User: The target is a putative transposase from Streptomyces: MRHIAAQQAGLLRGLLPAPVGQAPAHLASLFPTIVVESAARLPVPGITFWANHRWHIHVREDDSADERAFTVLHQLKHIIDHPIRRVTTAFSDADWDALAKHFACLALARELTAASA
The starting nanobody, numbered sequentially along its chain, is: QVQLVESGGGMVQPGGSLRLSCAASGFFIIFYAMSWVRRAPGKGPEWVSVIYPVPDKTSYADSVEGRFTISRDNAKNTLYLQMNSLKPEDTALYYCAREGLSAPSRGGGYWGQGTQVTVSS

The two are predicted to dock like this:
């Protein structure tokens, strides 16, 4: 699973001229069924839900541009994996979340530091 | 402008083999579950197989399991269906389909024009 997530992240990184959180319209052209919006006073960095035949990602308005970009990509990976999560029990929620964080780090071209904390 | 173009159909005898291809454009298949759907003469659509973005996760209709193998080449943006031990009941127009990011719209997304497979003695 991590191999495919890395390929997905690499492809996305090559298609985006700037971090995704800074260009929501560009993400919409790649994934027309996804809408990204900022939300005031959101108690968590982001939420994702299906409504009106679209996936909605709401990101916390007060987070930095880098934090919002990470959140959008993290939630995007959960949306991409949603169909497979519904038909398998082989992986825990923690495994799926770790995969989504890995994807977001790679798509943002963050240097991965396994021991930074 | 999502486009799916199926090819590789033809006429074969029972027990024969064919390999179908589906060239995708306007999107990248690595992000989507992809499926094969067929329509036999006078019948509605029948789901045949699905492959998820994880390469080792596939599923098949009972009628084709063990005989058909779905695969993808992400670099070529192309989906495949290897069909072995073909039977007359496999005669149909075969379509590839991109599943929506929300399951379970089997065959409800984008479809190609199809490729005809005819199995007759």
């Amino acid at each position: 699973m991590r191999h495919i997530a890395a390929q997905q992240a690499g492809l996305l990184r090559g298609l985006l001229p700037a971090p995704v959180g800074q260009a929501p319209a560009h993400l919409a052209s790649l994934f027309p069924t996804i809408v990204v919006e900022s939300a005031a006073r959101l108690p968590v960095p982001g939420i994702t839900f299906w409504a009106n035949h679209r996936w909605h990602i709401h990101v916390r308005e007060d987070d930095s541009a880098d934090e919002r970009a990470f959140t959008v990509l993290h939630q995007l990976k959960h949306i991409i994996d949603h169909p497979i999560r519904r038909v398998t029990t082989a992986f825990s929620d923690a495994d799926w979340d770790a995969l989504a964080k890995h994807f977001a780090c790679l798509a943002l071209a963050r240097e991965l530091t396994a021991a930074s904390a | 402008q999502v486009q799916l173009v199926e090819s590789g159909g033809g006429m074969v005898q029972p027990g024969g083999s064919l390999r179908l291809s589906c060239a995708a454009s306007g999107f990248f298949i690595i992000f989507y579950a992809m499926s094969w759907v067929r329509r036999a003469p006078g019948k509605g659509p029948e789901w045949v197989s699905v492959i998820y973005p994880v390469p080792d996760k596939t599923s098949y209709a009972d009628s084709v399991e063990g005989r058909f193998t779905i695969s993808r080449d992400n670099a070529k943006n192309t989906l495949y269906l290897q069909m072995n031990s073909l039977k007359p009941e496999d005669t149909a127009l075969y379509y590839c389909a991109r599943e929506g990011l929300s399951a379970p719209s089997r065959g409800g997304g984008y479809w190609g024009q199809g490729t005809q497979v005819t199995v007759s003695s």

Expert: All structures and outcomes here are computed predictions, with no binding measured.

User: Binder P53, in CDR2, grazes target I4 and Q8. Does the P53→R variant bind more tightly than the starting design?

Expert: No, predicted binding is weaker. No reliable pose emerges; a long, charged arginine may fit poorly beside this largely nonpolar surface.

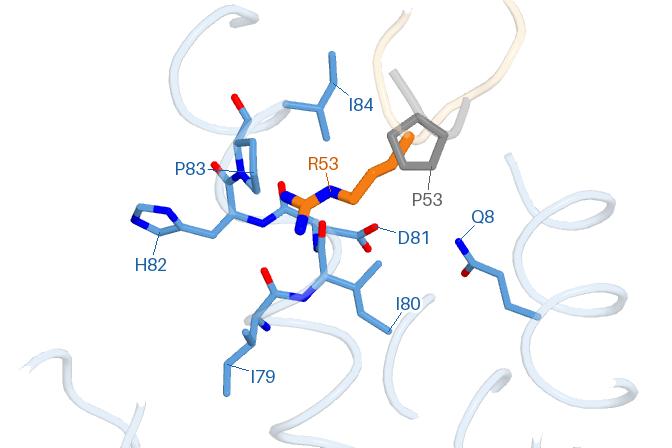
P53→R is overlaid on the earlier pose, old side chain gray and new orange, with target residues including Q8 and I80 in blue. Here and below, any dashes link polar atoms that lie close in one sampled model; the description keeps to bonds found in a majority of the models.

User: Binder F28 in CDR1 contacts target L11 and L15; in CDR2, Y52 meets target P83, I84 and V87, and P55 meets target I4. Should we expect F28→M, Y52→V and P55→I to improve the binder?

Expert: No, expect a decline. The binder's placement becomes uncertain, perhaps because two aromatic rings are lost, though no replacement is isolated.

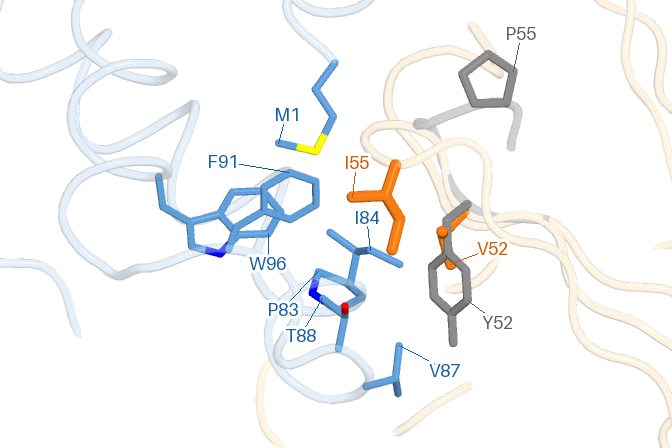
P55→I and Y52→V are overlaid on the earlier pose near target M1, P83, I84 and V87.

User: Binder I30 lies against target Q7 and Q8, with a backbone hydrogen bond to the latter, and binder V54 touches target M1. Does the I30→Q, V54→L variant lose affinity?

Expert: Yes, predicted affinity is lost. There is no dependable pose, but polar glutamine may replace isoleucine's packing poorly.

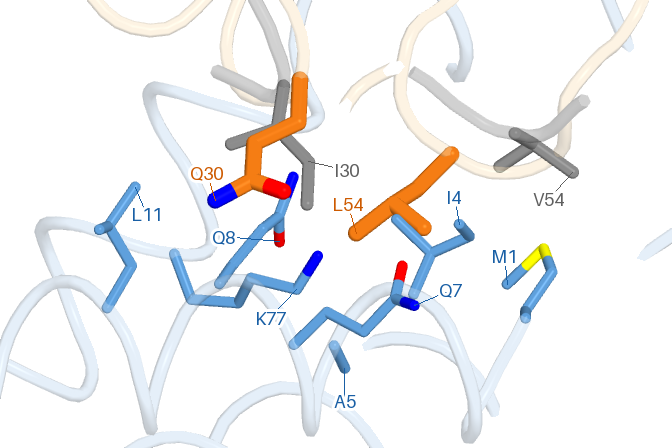
I30→Q and V54→L are overlaid on the earlier pose near target M1, Q7 and Q8.

User: Would P55→V alone, at the contact with target I4, make a stronger or weaker candidate?

Expert: Weaker, the prediction suggests, with no settled pose. Proline's ring may help shape CDR2.

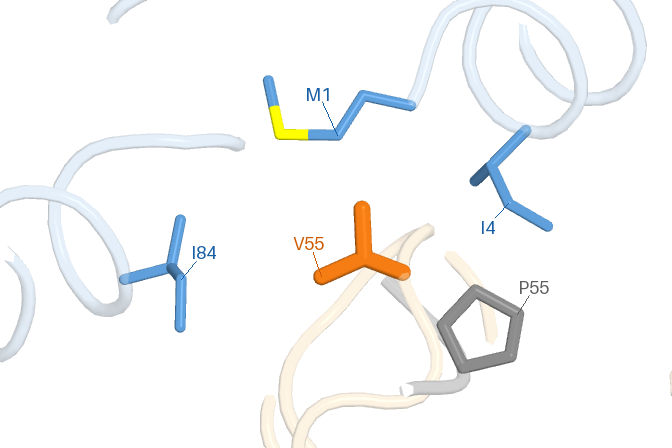
P55→V is overlaid on the earlier pose near target M1, I4 and I84.

User: Binder F28 and Y52 rest on target helices, while A103 in CDR3 brushes target R86. True or false: F28→Y, Y52→T and A103→D together would favor binding.

Expert: False; they are predicted to disfavor it. The new contacts are uncertain, though threonine would probably cover less of the target than tyrosine.

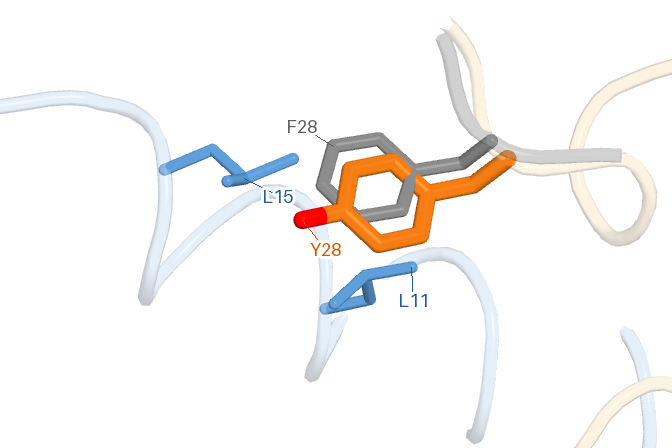
F28→Y is shown with target L11 and L15.

User: At those same positions, what happens to binding with F28→P, Y52→H and A103→P?

Expert: It is expected to go down. No convincing pose forms, possibly because the new prolines distort their loops or aromatic packing shrinks.

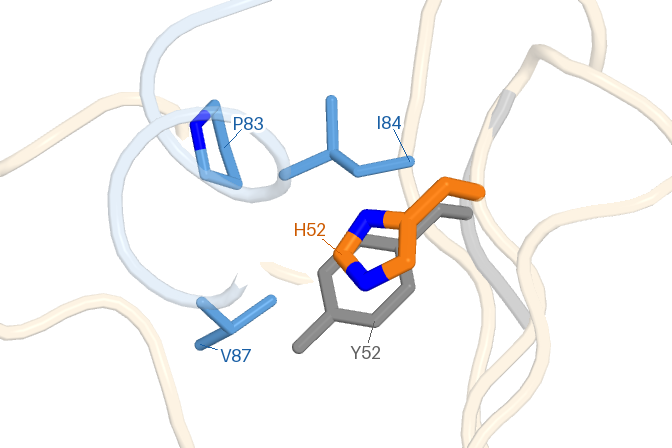
Y52→H is shown with target P83, I84 and V87.

User: Does A103→P alone, beside target R86, give tighter binding?

Expert: No, modelled binding is weaker, and the pose is unresolved. Proline may restrict the CDR3 backbone unfavorably. The starting design remains the running best.

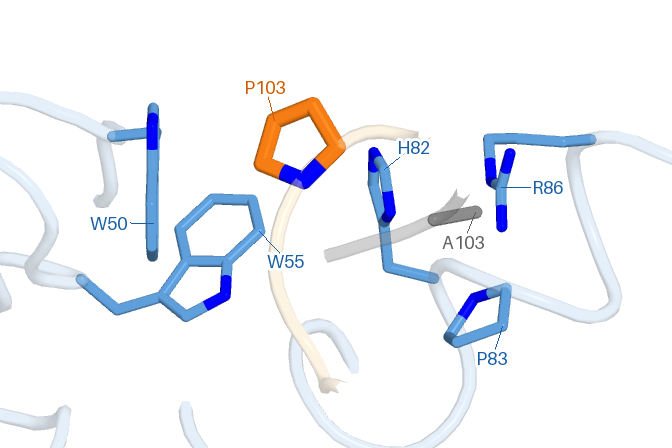
A103→P is shown with target W55, H82 and R86.

User: Binder K57 in CDR2 contacts target I84, while S105 in CDR3 has no steady partner. Should we expect improvement from K57→Y with S105→P?

Expert: Yes, improvement is expected, and this becomes the running best. Y57 contacts target I84 and T88, binder V54 gains target I84, and P105 still lacks a partner. The ring plausibly covers this patch better than lysine, although proline could contribute indirectly.

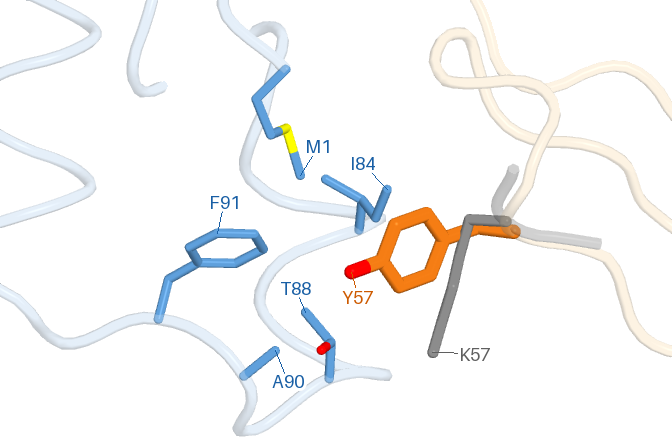
K57→Y is shown with target I84 and T88.

User: Binder S102 in CDR3 now sits against target W50 and W55. Does S102→V lose affinity?

Expert: No, it gains predicted affinity and is carried forward. V102 contacts only target W50, while binder L101 gains a backbone hydrogen bond to target W55. Valine favors an extended backbone, which may align the loop with that strand.

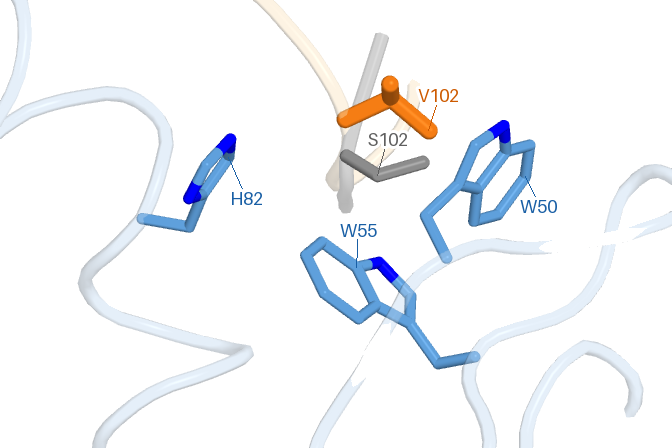
S102→V is shown with target W50 and W55.

User: Binder A103 now skims target H82, P83 and R86. Would A103→P be stronger or weaker in this setting?

Expert: Far weaker, by prediction. P103 settles against target W55 and H82, and binder Y57 gains target V87, so the contacts do not explain the drop. Backbone strain might.

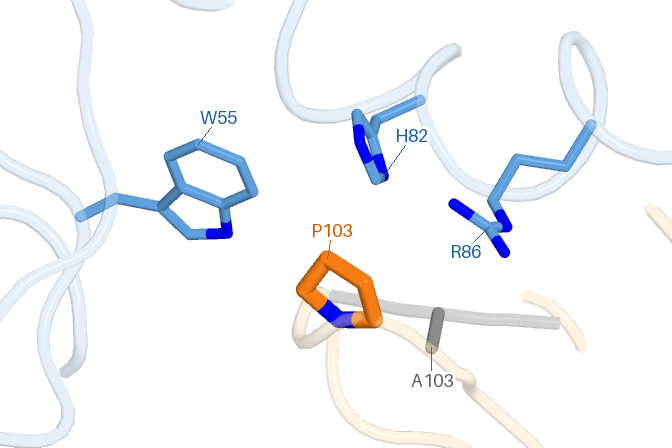
A103→P is shown with target W55, H82 and R86.

User: Binder Y52 covers target P83, I84 and V87; P53 grazes target I4 and Q8; V54 contacts target M1, I4 and I84. True or false: Y52→W, P53→T and V54→L would favor binding.

Expert: True, as modelled, and this is the new running best. W52 and L54 keep the same partners, while T53 adds a faint touch on target I84. Larger hydrophobic side chains may fill the space better, but the credit cannot be divided.

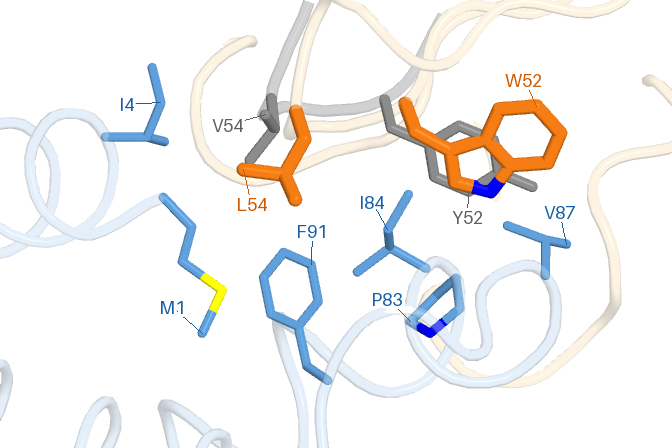
V54→L and Y52→W are shown with target M1, I4, P83, I84 and V87.

User: Binder L101 touches target I79, besides its backbone bond to target W55. What happens to binding with L101→M?

Expert: It is expected to stay put, so leucine remains. M101 keeps both interactions and also reaches target F31 and I80. Ordering a more flexible side chain may offset the extra packing.

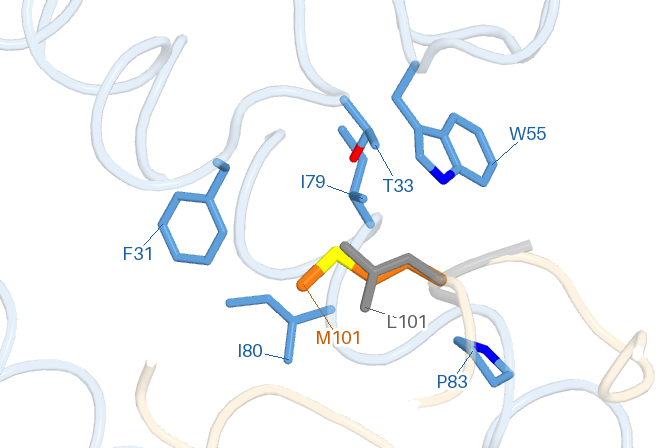
L101→M is shown with target F31, W55, I79 and I80.

User: Binder F28 still lies on target L11 and L15. Does F28→Y combined with L101→M bind more tightly than the running best?

Expert: No, predicted binding is essentially unchanged, and neither is kept. Y28 contacts the same leucines and M101 behaves as before, suggesting either ring serves at binder position 28.

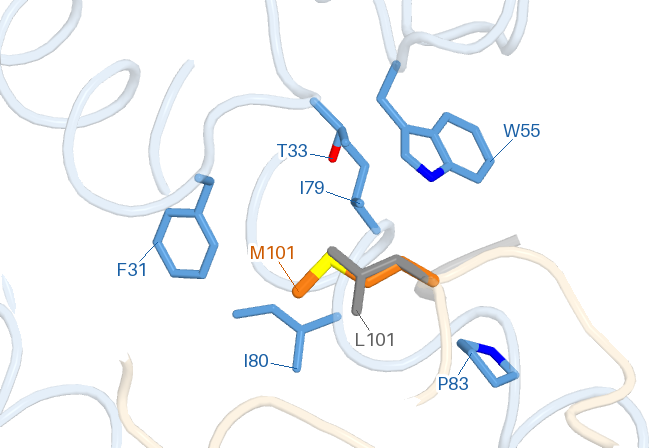
L101→M is shown with target F31, I79 and I80.

User: Binder W52 covers target P83, I84 and V87; Y57 contacts target I84 and T88, now hydrogen-bonding to the latter. Should W52→R with Y57→F improve the binder?

Expert: No, expect a large decline, with no trustworthy pose. Arginine brings charge to a nonpolar patch and phenylalanine lacks tyrosine's hydroxyl; either could matter.

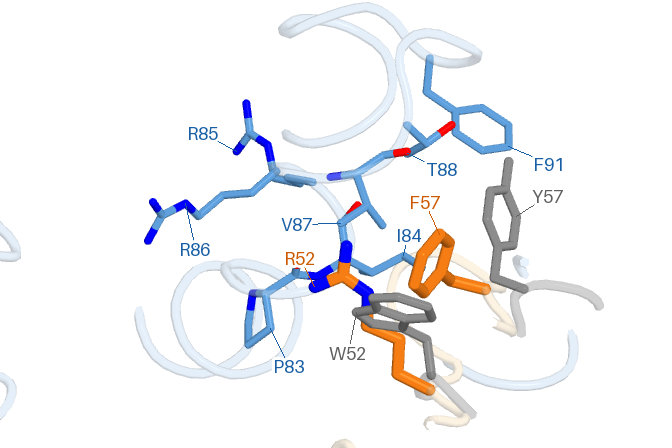
W52→R and Y57→F are overlaid on the earlier pose near target P83, I84, V87 and T88.

User: Binder F31 nestles among target Q8, L11, F31 and I80, and binder Y32 brushes target F31. Do F31→G and Y32→R, plus Y57→F beside target T88, cost affinity?

Expert: Yes, predicted affinity falls sharply, and the binder cannot be placed reliably. Glycine probably leaves a hydrophobic gap, though the other replacements may share the blame.

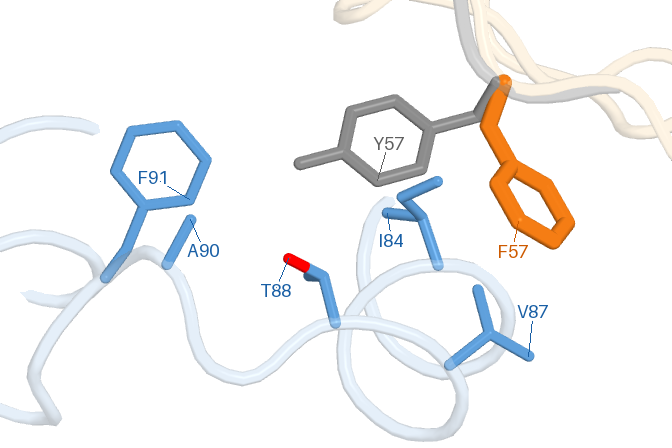
Y57→F is overlaid on the earlier pose near target I84, V87 and T88.

User: Binder A103 and P104 currently make no lasting target contact. Would A103→P with P104→D make a stronger or weaker candidate?

Expert: Weaker, according to the prediction. P103 meets target W50 and W55 and forms a backbone hydrogen bond to target R86, which D104 grazes. Binder L101 gains target F31. An unfavorable loop shape may outweigh these additions.

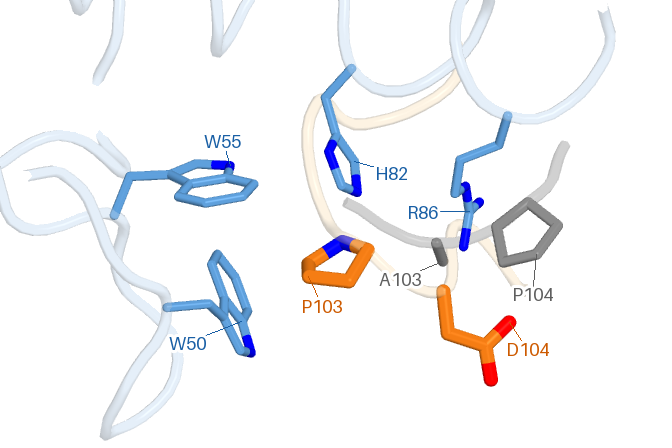
A103→P and P104→D are shown with target W50, W55 and R86.

User: Binder D56, like A103, has no steady partner, while L101 engages target I79 and W55. True or false: D56→G, L101→M and A103→P would favor binding.

Expert: False; computed binding declines. M101 adds target F31 and I80, P103 meets target H82, and binder L54 loses target I4. Proline is the likeliest cause, given its results alone.

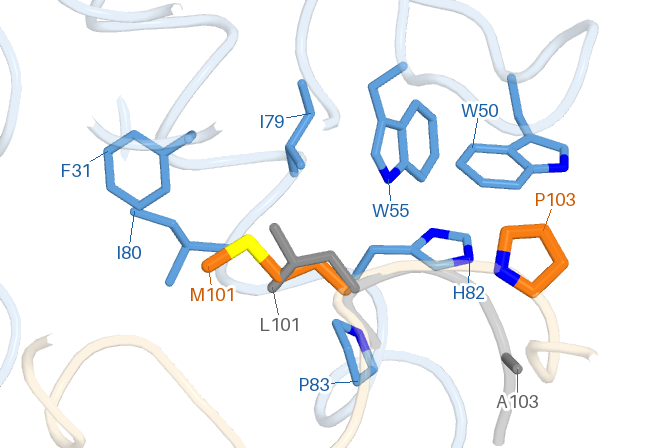
L101→M and A103→P are shown with target F31, I79, I80 and H82.

User: Binder V102 rests on target W50. What happens to binding with V102→S plus the neighboring A103→P?

Expert: It is predicted to go down. S102 keeps target W50, and P103 contacts target W50, W55 and H82. Binder L101 gains target P83, but L54 loses target I4. Earlier single replacements suggest both changes could hurt.

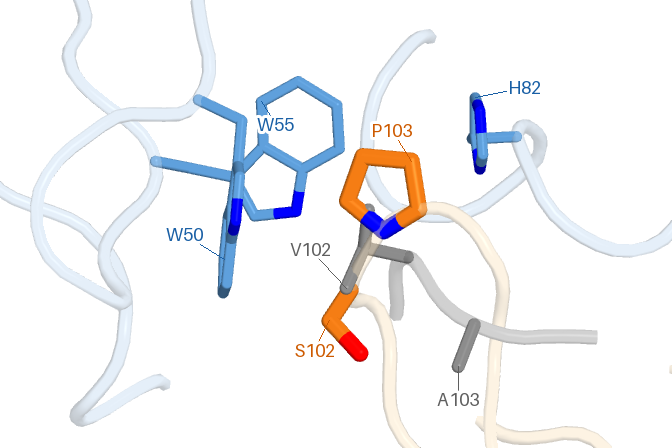
V102→S and A103→P are shown with target W50, W55 and H82.

User: With binder L101 against target I79 and binder P104 unengaged, does L101→M plus P104→D bind more tightly?

Expert: No, predicted binding is weaker. M101 contacts target F31 and I79 and keeps the backbone bond, while D104 finds no steady partner. Since methionine alone is neutral, P104→D probably causes the loss, perhaps by loosening the loop.

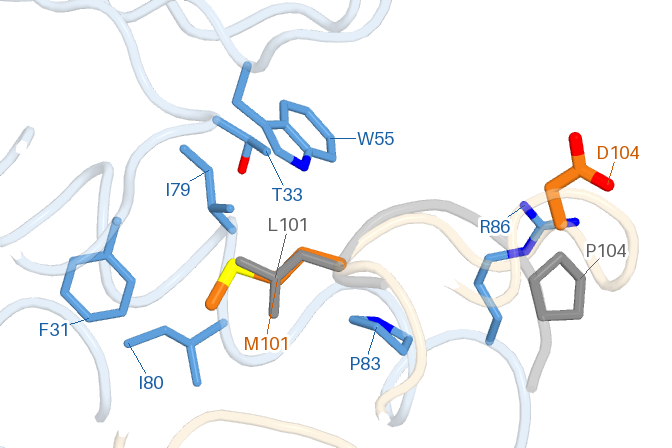
L101→M and P104→D are shown with target F31, W55, I79 and R86.

User: Which design comes out best overall?

Expert: The one carrying Y52→W, P53→T, V54→L, K57→Y, S102→V and S105→P. It is predicted to be far better than the start, with moderate confidence in its interface. Its sequence is: QVQLVESGGGMVQPGGSLRLSCAASGFFIIFYAMSWVRRAPGKGPEWVSVIWTLPDYTSYADSVEGRFTISRDNAKNTLYLQMNSLKPEDTALYYCAREGLVAPPRGGGYWGQGTQVTVSS

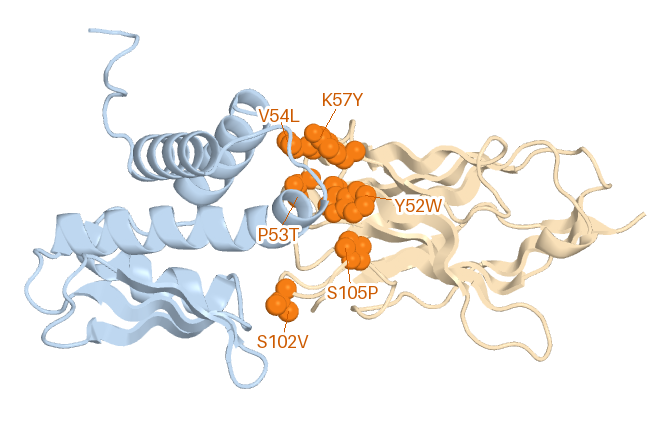
The final complex shows the target pale blue, the binder pale orange and the changed side chains as orange spheres.

User: What does this target want from a binder?

Expert: The predictions favor broad hydrophobic coverage of its helices. In CDR1, that means an aromatic ring at 28 on target L11 and L15, isoleucine at 30 beside target Q7 and Q8, and phenylalanine at 31 reaching target L11 and I80. In CDR2, they favor a large aromatic at 52 over target P83, I84 and V87, leucine at 54 and proline at 55 by target I4, and tyrosine at 57 by target T88. Several of these preferences rest on combined replacements.

In CDR3, leucine or methionine suits 101, with its backbone bonded to target W55, and valine suits 102 against target W50. The predictions argue against proline at binder position 103 and arginine at 53, and less directly against aspartate at 104 or losing the rings at 31 and 52. Extra contacts alone do not ensure better predicted binding, probably because loop shape matters too.